Designing a minibinder against a Patescibacteria four-helix bundle protein

A tyrosine sits partway along one helix of this target, a four-helix bundle protein from a Patescibacteria bacterium. Its ring offers a surface to pack against, and its hydroxyl can form a hydrogen bond. The binder is a helical miniprotein of 86 residues. All structures here are models, so every effect on binding is a prediction rather than a measurement.

Target sequence: MVDSFYNLNIWKKGYELVLVIYELTKDYPDSEKFSLVSQLRRAANSIVANIAESQGRFSYKDKIRVLYQARGEIFEVRSFLKVSEGLKYISSNEFNKIDKDFEGLLIGLNKYIDYLSKQAT

Starting binder sequence: MSEKFKEEIYKLMESFFKQMQSFKNAKEVKKEYKKVKAIKKAVVKIAKDLGLSPDELKEYRRVSRVMLIMLEDLIEEKEEEEKKKQ

The two are predicted to dock like this:
């Protein structure tokens, strides 16, 4: 089905970005282990979890609701990455590269939401 | 990197994310950690016999490394939960 193709595509992008966040945060100071590192890893995992959960929802309306939660987690990760740049844990070049990838995921997620919205009418 | 390899990595990660939600306690997570570590060591040792290209081995190492970090985090989380119950 077309909607499972969209979901599979954004899920694959999401899991790759989880890998990126875990690799990135490995080198953060130990003082951040239970704060910034924990927050970044939790938010990244939640993106993937919400995309997967939307697949199991029956109605298009419920799918969209869960996908908006994933969208919120994308913005949370992007916010914490900006904080990471400000604290000098990552360079501006690293931030820009990774933020662009999260923007790409956001674009794909919004396309899927638009598709589902049309199906809900 | 071959499309078959990419699909196998995707299947591995999808299964792994589902598994991460099912652990009951730190002991179960530690068992899986040891299993993943042993499998990683074995695959690296026989990568040629498995037909893995250098790029495919590099990606497998990367994925396996992150899986181990995720399991380490979960062990710590489960141990803290178990301490609070005691």
């Amino acid at each position: 089905m077309v909607d499972s193709f969209y979901n599979l595509n954004i899920w694959k992008k999401g899991y790759e970005l989880v890998l990126v966040i875990y690799e990135l945060t490995k080198d953060y100071p130990d003082s951040e282990k239970f704060s910034l590192v924990s927050q970044l890893r939790r938010a990244a995992n939640s993106i993937v979890a919400n995309i997967a959960e939307s697949q199991g929802r029956f109605s298009y309306k419920d799918k969209i609701r869960v996908l908006y939660q994933a969208r919120g987690e994308i913005f949370e990760v992007r916010s914490f990455l900006k904080v990471s740049e400000g604290l000098k844990y990552i360079s501006s070049n690293e931030f820009n590269k990774i933020d662009k990838d999260f923007e790409g995921l956001l674009i794909g997620l919004n396309k899927y939401i638009d598709y589902l919205s049309k199906q809900a009418t | 990197m071959s499309e078959k390899f990419k699909e196998e990595i995707y299947k591995l990660m999808e299964s792994f994310f589902k598994q991460m939600q099912s652990f009951k306690n730190a002991k179960e997570v530690k068992k899986e950690y040891k299993k993943v570590k042993a499998i990683k060591k074995a695959v690296v040792k026989i990568a040629k016999d498995l037909g893995l290209s250098p790029d495919e081995l590099k990606e497998y190492r990367r994925v396996s490394r992150v899986m181990l970090i995720m399991l380490e985090d979960l062990i710590e989380e489960k141990e803290e939960e178990e301490k609070k119950k005691q």

That tyrosine is target Y22. Binder helix 3 runs past it, laying V66, I69 and M70 against the ring, while binder R62, R65, D73 and E76 form salt bridges nearby. Binder helix 1 covers target W11 and Y15, chiefly with Y10 and F17. All mutations are in the binder, and each candidate is built from and compared with the baseline, the best design so far.

1. Problem: What happens when F17N+D73N puts an asparagine on both helix 1 and helix 3? Solution: The candidate ranks lower. Binder F17 loses its packing on target W11, Y15, V18 and V48, and D73 its salt bridge to target R41. The binder settles in another pose, with N17 against target N45, and N73 touching target L8 and W11 and hydrogen bonding to Q55. Either loss could be responsible.

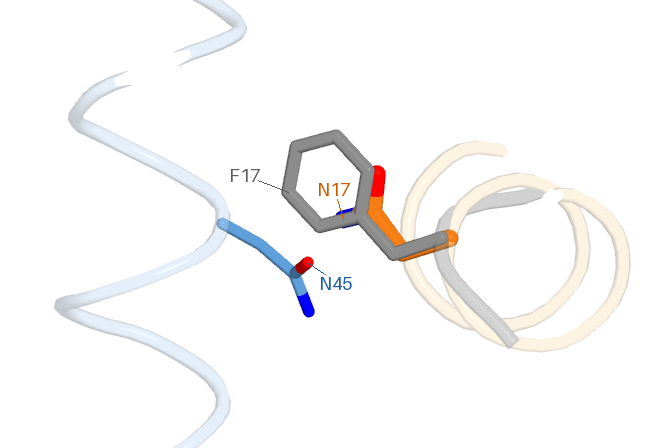
F17N near target N45, with the old binder laid onto the new pose; old side chains are gray, new ones orange and target residues blue. The close-ups each come from a single predicted structure, whose polar contacts are dashed; some don't hold up in repeat predictions, and the text doesn't count them.

2. Problem: How does helix 3 take the charge changes of R62E+I69R? Solution: Predicted binding is far weaker, and the complex cannot be modelled reliably. In the baseline, binder R62 pairs with target E16 and E23, while I69 rests on target Y22. A glutamate between two acids would plausibly be repelled, and arginine may suit the ring poorly, but these effects cannot be separated.

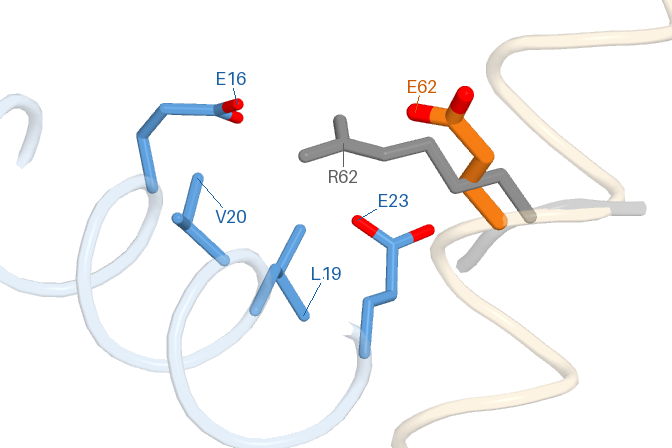
R62E beside target E16, L19, V20 and E23, with the variant laid onto the earlier pose.

3. Problem: D73E keeps the charge and adds one methylene, so does it matter? Solution: Predicted affinity decreases. Binder E73 hydrogen bonds to target Y22 and packs on Y22 and R41, but lacks the salt bridge that aspartate makes with R41. The shorter acid may simply fit this spot better.

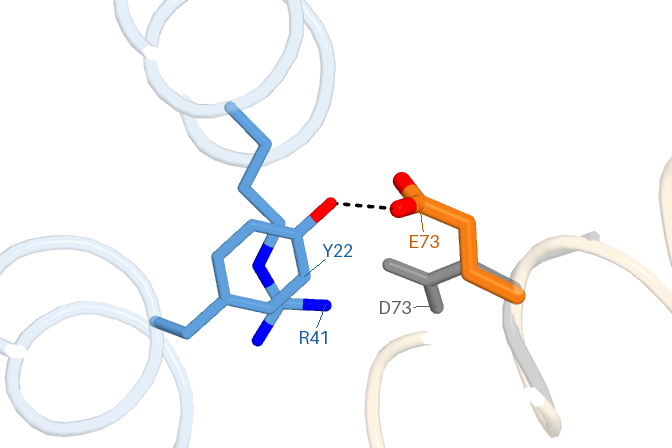
D73E with target Y22 and R41.

4. Problem: What does the larger side chain of V66W do in helix 3? Solution: The modelled interaction gets much weaker. Binder V66 fits against target L19 and Y22, whereas the tryptophan variant finds no dependable placement. The indole is probably too bulky for the space between the helices.

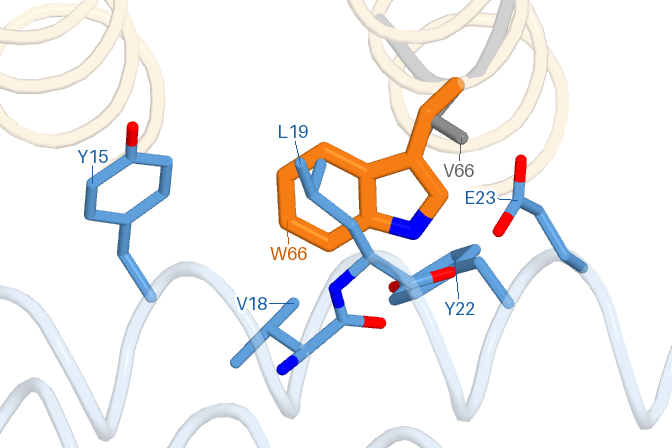
V66W among target Y15, V18, L19, Y22 and E23, with the variant laid onto the earlier pose.

5. Problem: How does M13K+D73N compare with the baseline? Solution: It ranks lower. Binder M13 lies on target Y15, but K13 finds no lasting partner. The pose shifts, and N73 trades the salt bridge to target R41 for contacts with target L8, W11 and Q55. Both candidates containing D73N move this way, suggesting that the acid helps hold the binder in register, though neither tests it alone.

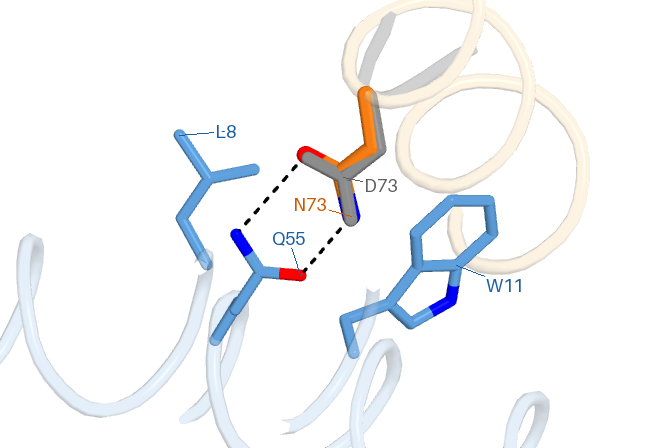
D73N with target L8, W11 and Q55, the old binder laid onto the new pose.

6. Problem: What comes of I69M, which exchanges one hydrophobic side chain for another in helix 3? Solution: Predicted affinity increases greatly. Binder M69 keeps the packing on target Y22 and also reaches target K26. Methionine is longer and more flexible than branched isoleucine, which probably lets it lie along both the ring and the lysine's hydrocarbon stem. This candidate becomes the baseline.

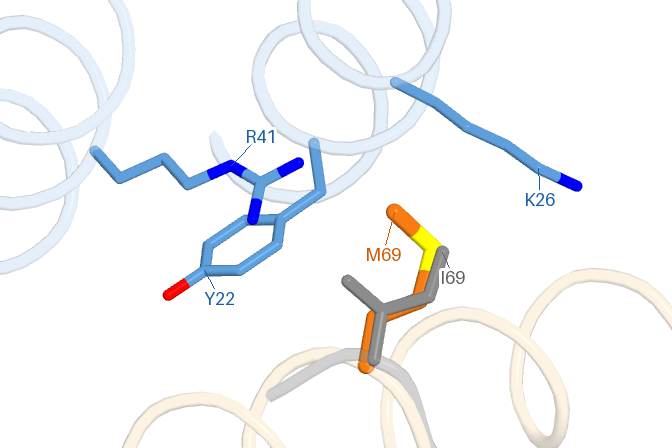
I69M with target Y22, K26 and R41.

7. Problem: Where does Y10H+M13I, a pair of helix 1 mutations, leave the design? Solution: Predicted binding is weaker. Binder H10 still packs on target K12 and Y15, but hydrogen bonds to Y15 where tyrosine reached target E16. Binder I13 keeps the contact with target Y15. Elsewhere, binder E7 loses its salt bridge to target K12, and M70 gains target V18. The lost polar contacts may matter, but neither mutation is isolated.

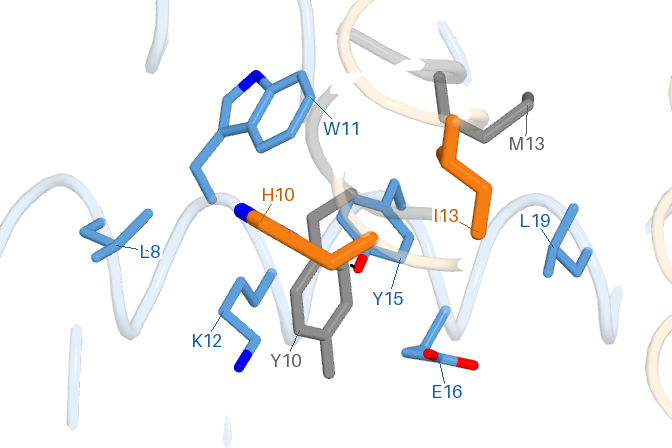
Y10H+M13I with target L8, W11, K12, Y15, E16 and L19.

8. Problem: What is the effect of R62K+D73E, which preserves both charges? Solution: The pair is predicted to be deleterious. Binder K62 still touches target E23, but loses arginine's salt bridge to it and the packing on target L19. Binder M69 also slips off target K26. Here E73 does pair with target R41, besides bonding to Y22. Since D73E ranks lower by itself, lysine's share is uncertain.

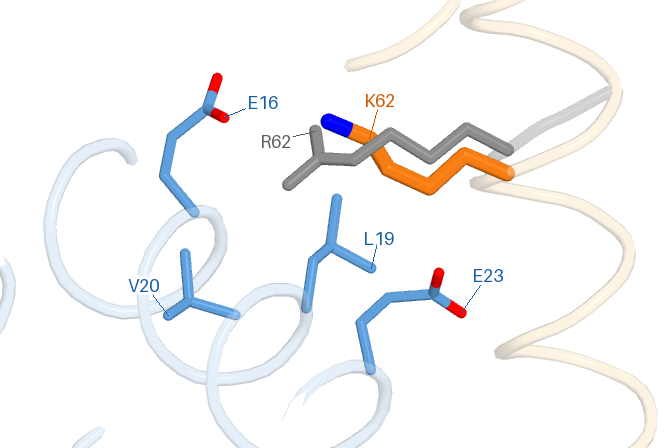
R62K with target E16, L19, V20 and E23.

9. Problem: How does I9K+M13G+E76Y, spanning helices 1 and 3, perform? Solution: It ranks higher. Binder I9 only grazes target Y15, whereas K9 packs on it and forms a salt bridge with target E16, a natural use of lysine's long stem and charged tip. Binder G13 retains little contact, while Y76 gives up a salt bridge to target K33 to lie on F34, in a target loop. Binder Y10 adds packing on target E16, and E7 loses target K12. The credit cannot be divided, and all three mutations enter the baseline.

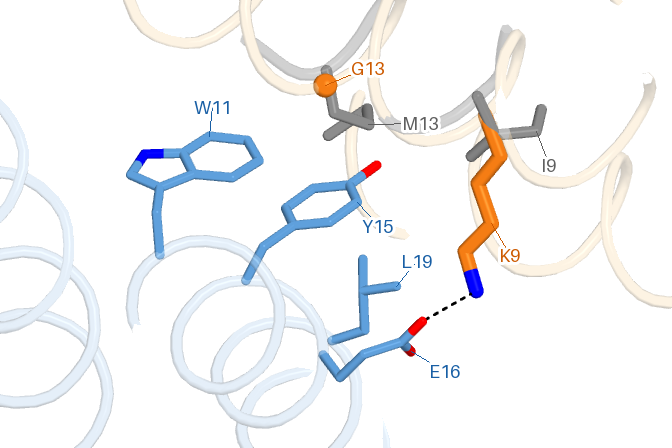
I9K+M13G with target W11, Y15, E16 and L19.

10. Problem: What changes when Y10L removes a ring from helix 1? Solution: The mutation is predicted to be neutral. Binder L10 keeps target W11 and K12 and adds L8, but loses Y15 and the hydrogen bond to E16. New contacts may compensate: binder K9 makes a backbone hydrogen bond with target Y15, F17 touches target W11, and R62 pairs with target E16. The baseline keeps Y10.

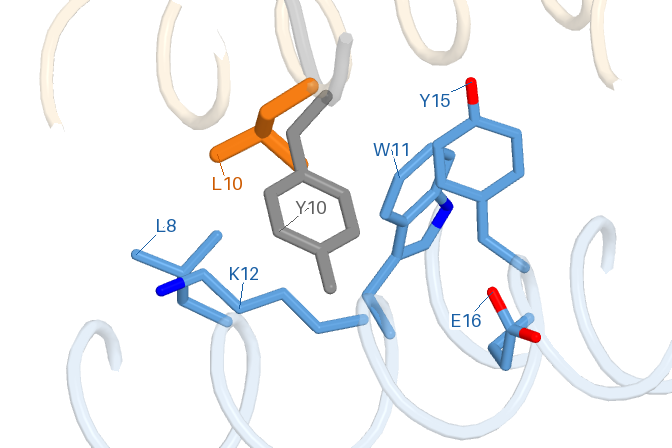
Y10L with target L8, W11, K12, Y15 and E16.

11. Problem: What follows from F17H+D73P? Solution: Predicted affinity decreases sharply, and the binder docks differently. Binder residue 17 leaves target Y15, V18 and V48 for L19 and Y22. Residue 73 loses its bonds to target Y22 and R41 and lands on W11 and A52. Histidine is more polar than phenylalanine, and proline both removes the charge and tends to disrupt a helix, so either may contribute.

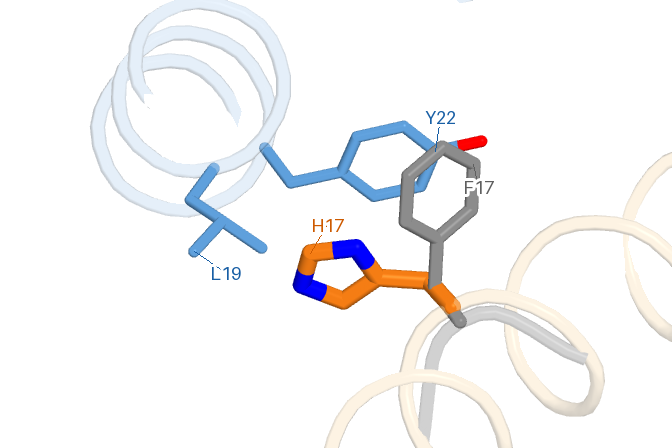
F17H with target L19 and Y22, the old binder laid onto the new pose.

12. Problem: How does the middle of helix 3 respond to V63P+V66I? Solution: The candidate ranks far lower, with no trustworthy model of the complex. In the baseline, binder V63 only brushes target Y15 and L19, while V66 packs on target L19, Y22 and E23. Proline could distort the helix, and isoleucine could crowd a close fit.

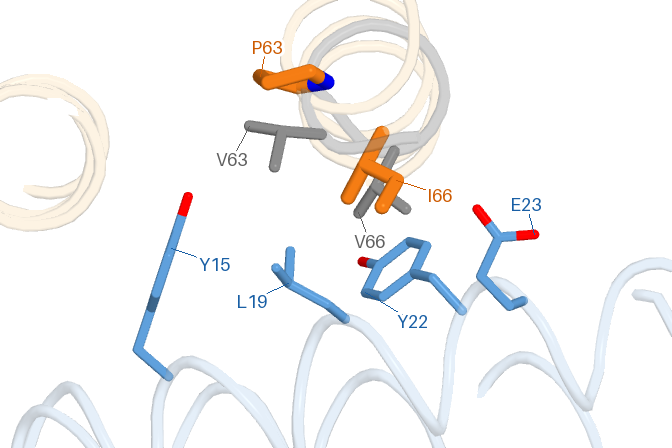
V63P+V66I with target Y15, L19, Y22 and E23.

13. Problem: What does F17W+R65L+M69K do to the interface? Solution: The modelled interaction becomes far weaker, and the binder's placement is uncertain. The mutations enlarge binder F17 where it meets target Y15, V18 and V48, remove the R65 salt bridge to target E23, and put a positive charge at 69, beside target K26. Crowding and repulsion are both plausible causes.

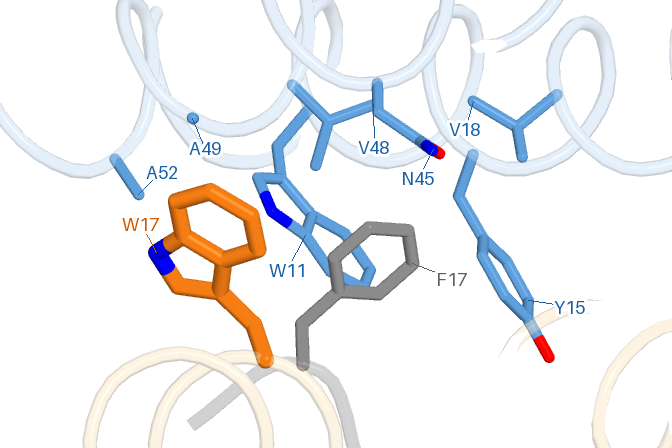
F17W among target W11, Y15, V18, N45, V48, A49 and A52, with the variant laid onto the earlier pose.

14. Problem: Does V63I+Y76R, in helix 3, move the ranking? Solution: It ranks about level with the baseline, which stays. Binder I63, like valine, hardly meets target Y15 and L19. Binder R76 still packs on target F34, though its charge lies near target K33, and M70 gains target V18. Contact with F34 apparently does not require an aromatic ring.

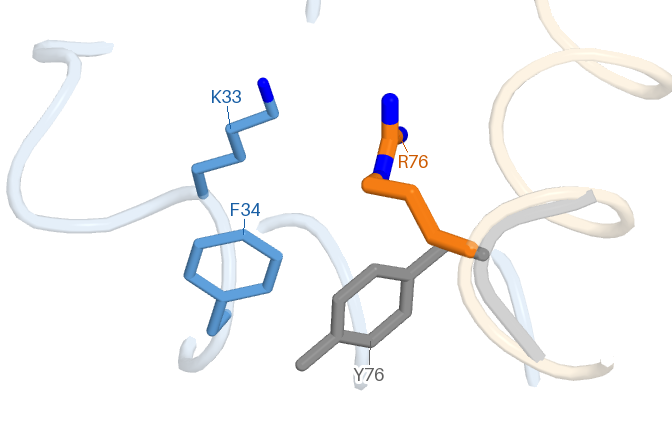
Y76R with target K33 and F34.

15. Problem: What is the outcome of F17L+D49K, in helices 1 and 2? Solution: The pair is predicted to be beneficial and joins the baseline. Binder L17 keeps target Y15 but loses V18 and V48, and residue 49 has no stable target contact before or after. Binder R62 regains its salt bridge to target E16, while K9 loses its packing on target Y15 and D73 its hydrogen bond to target Y22. These contacts do not explain the gain, and neither mutation is tested alone.

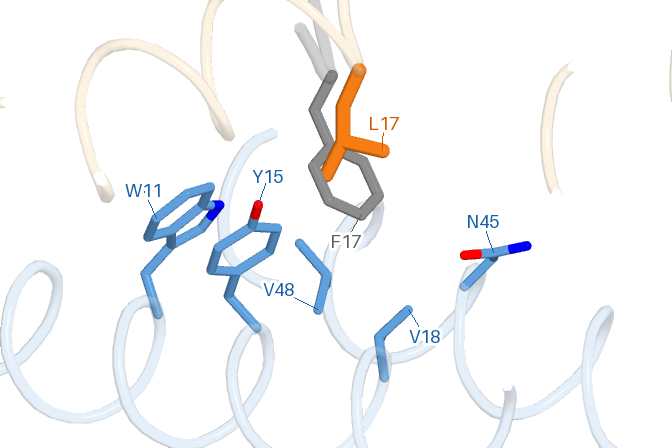
F17L with target W11, Y15, V18, N45 and V48.

16. Problem: What happens when R62Y+R65E replaces two arginines in helix 3? Solution: Predicted affinity is essentially unchanged. The salt bridges from these positions to target E16 and E23 disappear, and binder E65 sits near the like charge of target E23. Binder Y62, however, keeps the packing on target L19 and E23 and hydrogen bonds to the backbone of L19 and V20, which may offset the losses. The baseline retains both arginines.

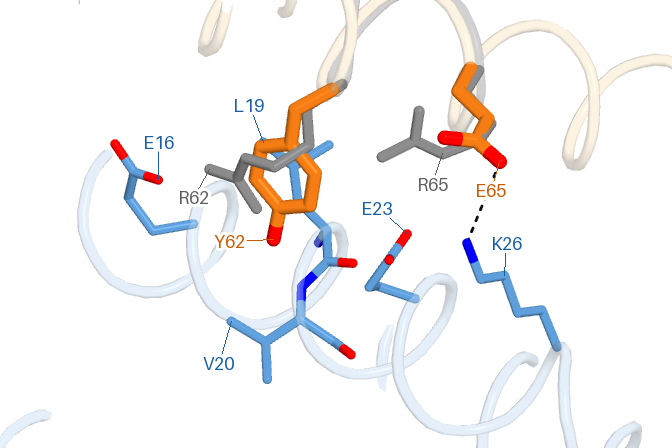
R62Y+R65E with target E16, L19, V20, E23 and K26.

17. Problem: How does R65K fare alone? Solution: Predicted binding holds about steady, and the baseline stands. Binder K65 loses the salt bridge to target E23 and packs on target K26, still close to its like charge. That salt bridge therefore seems to contribute little overall.

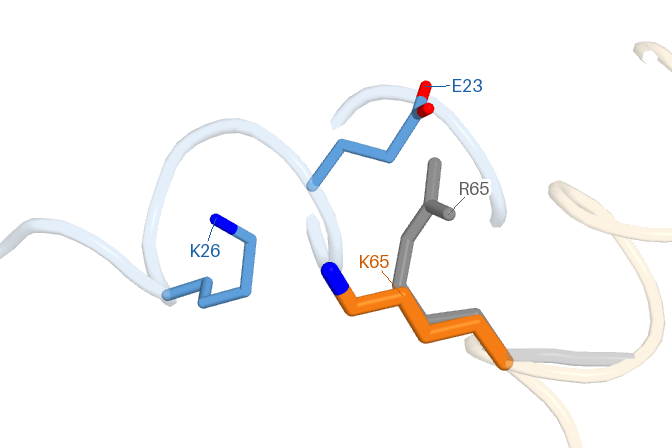
R65K with target E23 and K26.

18. Problem: What does the hydrophobic substitution R62L bring? Solution: It is predicted to be strongly deleterious, leaving no reliable bound arrangement. Binder R62 packs on target L19 and E23 while pairing with E16 and E23. Leucine might supply some packing, but cannot hydrogen bond. Since tyrosine is tolerated alongside R65E, the position probably needs reach and a hydrogen-bond donor more than positive charge itself.

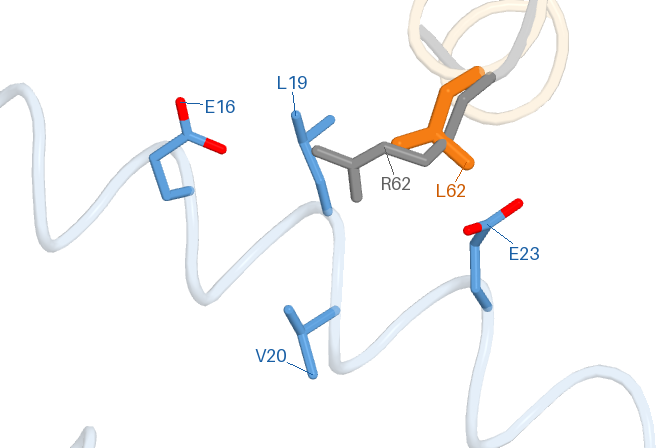
R62L beside target E16, L19, V20 and E23, with the variant laid onto the earlier pose.

The best design is candidate 15, which carries I9K+M13G+F17L+D49K+I69M+E76Y. It ranks far higher than the starting binder, and its interface is modelled with confidence.

Final binder sequence: MSEKFKEEKYKLGESFLKQMQSFKNAKEVKKEYKKVKAIKKAVVKIAKKLGLSPDELKEYRRVSRVMLMMLEDLIYEKEEEEKKKQ

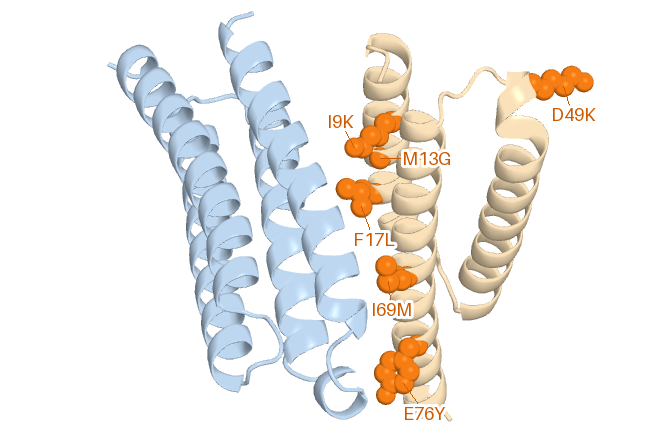
The final complex, with the target pale blue, the binder pale orange and side chains that differ from the start as orange spheres.

What does this target want from a binder? The predictions favor a hydrophobic core around target L19 and Y22, with a small valine at binder 66, methionine at 70 and, most clearly, a flexible methionine at 69 that reaches target K26. On one side, they favor a long hydrogen-bond donor at binder 62, arginine or possibly tyrosine, near target E16 and E23. On the other, they favor aspartate at binder 73, pairing with target R41 and K33.

Along helix 1, the models favor tyrosine or leucine at binder 10, against target W11 and K12, and leucine or phenylalanine at 17, against target Y15. Binder K9 facing target E16 and Y76 on target F34 fit well, though they are supported only as part of a group. Binder positions 65 and 76 appear tolerant.

The predictions argue against tryptophan at binder 66, leucine at 62 and glutamate at 73. With less certainty, because these come only in combinations, they also disfavor an acid or lysine at 62, positive charge at 69, a neutral residue at 73, polar or oversized side chains at 17, and proline within helix 3.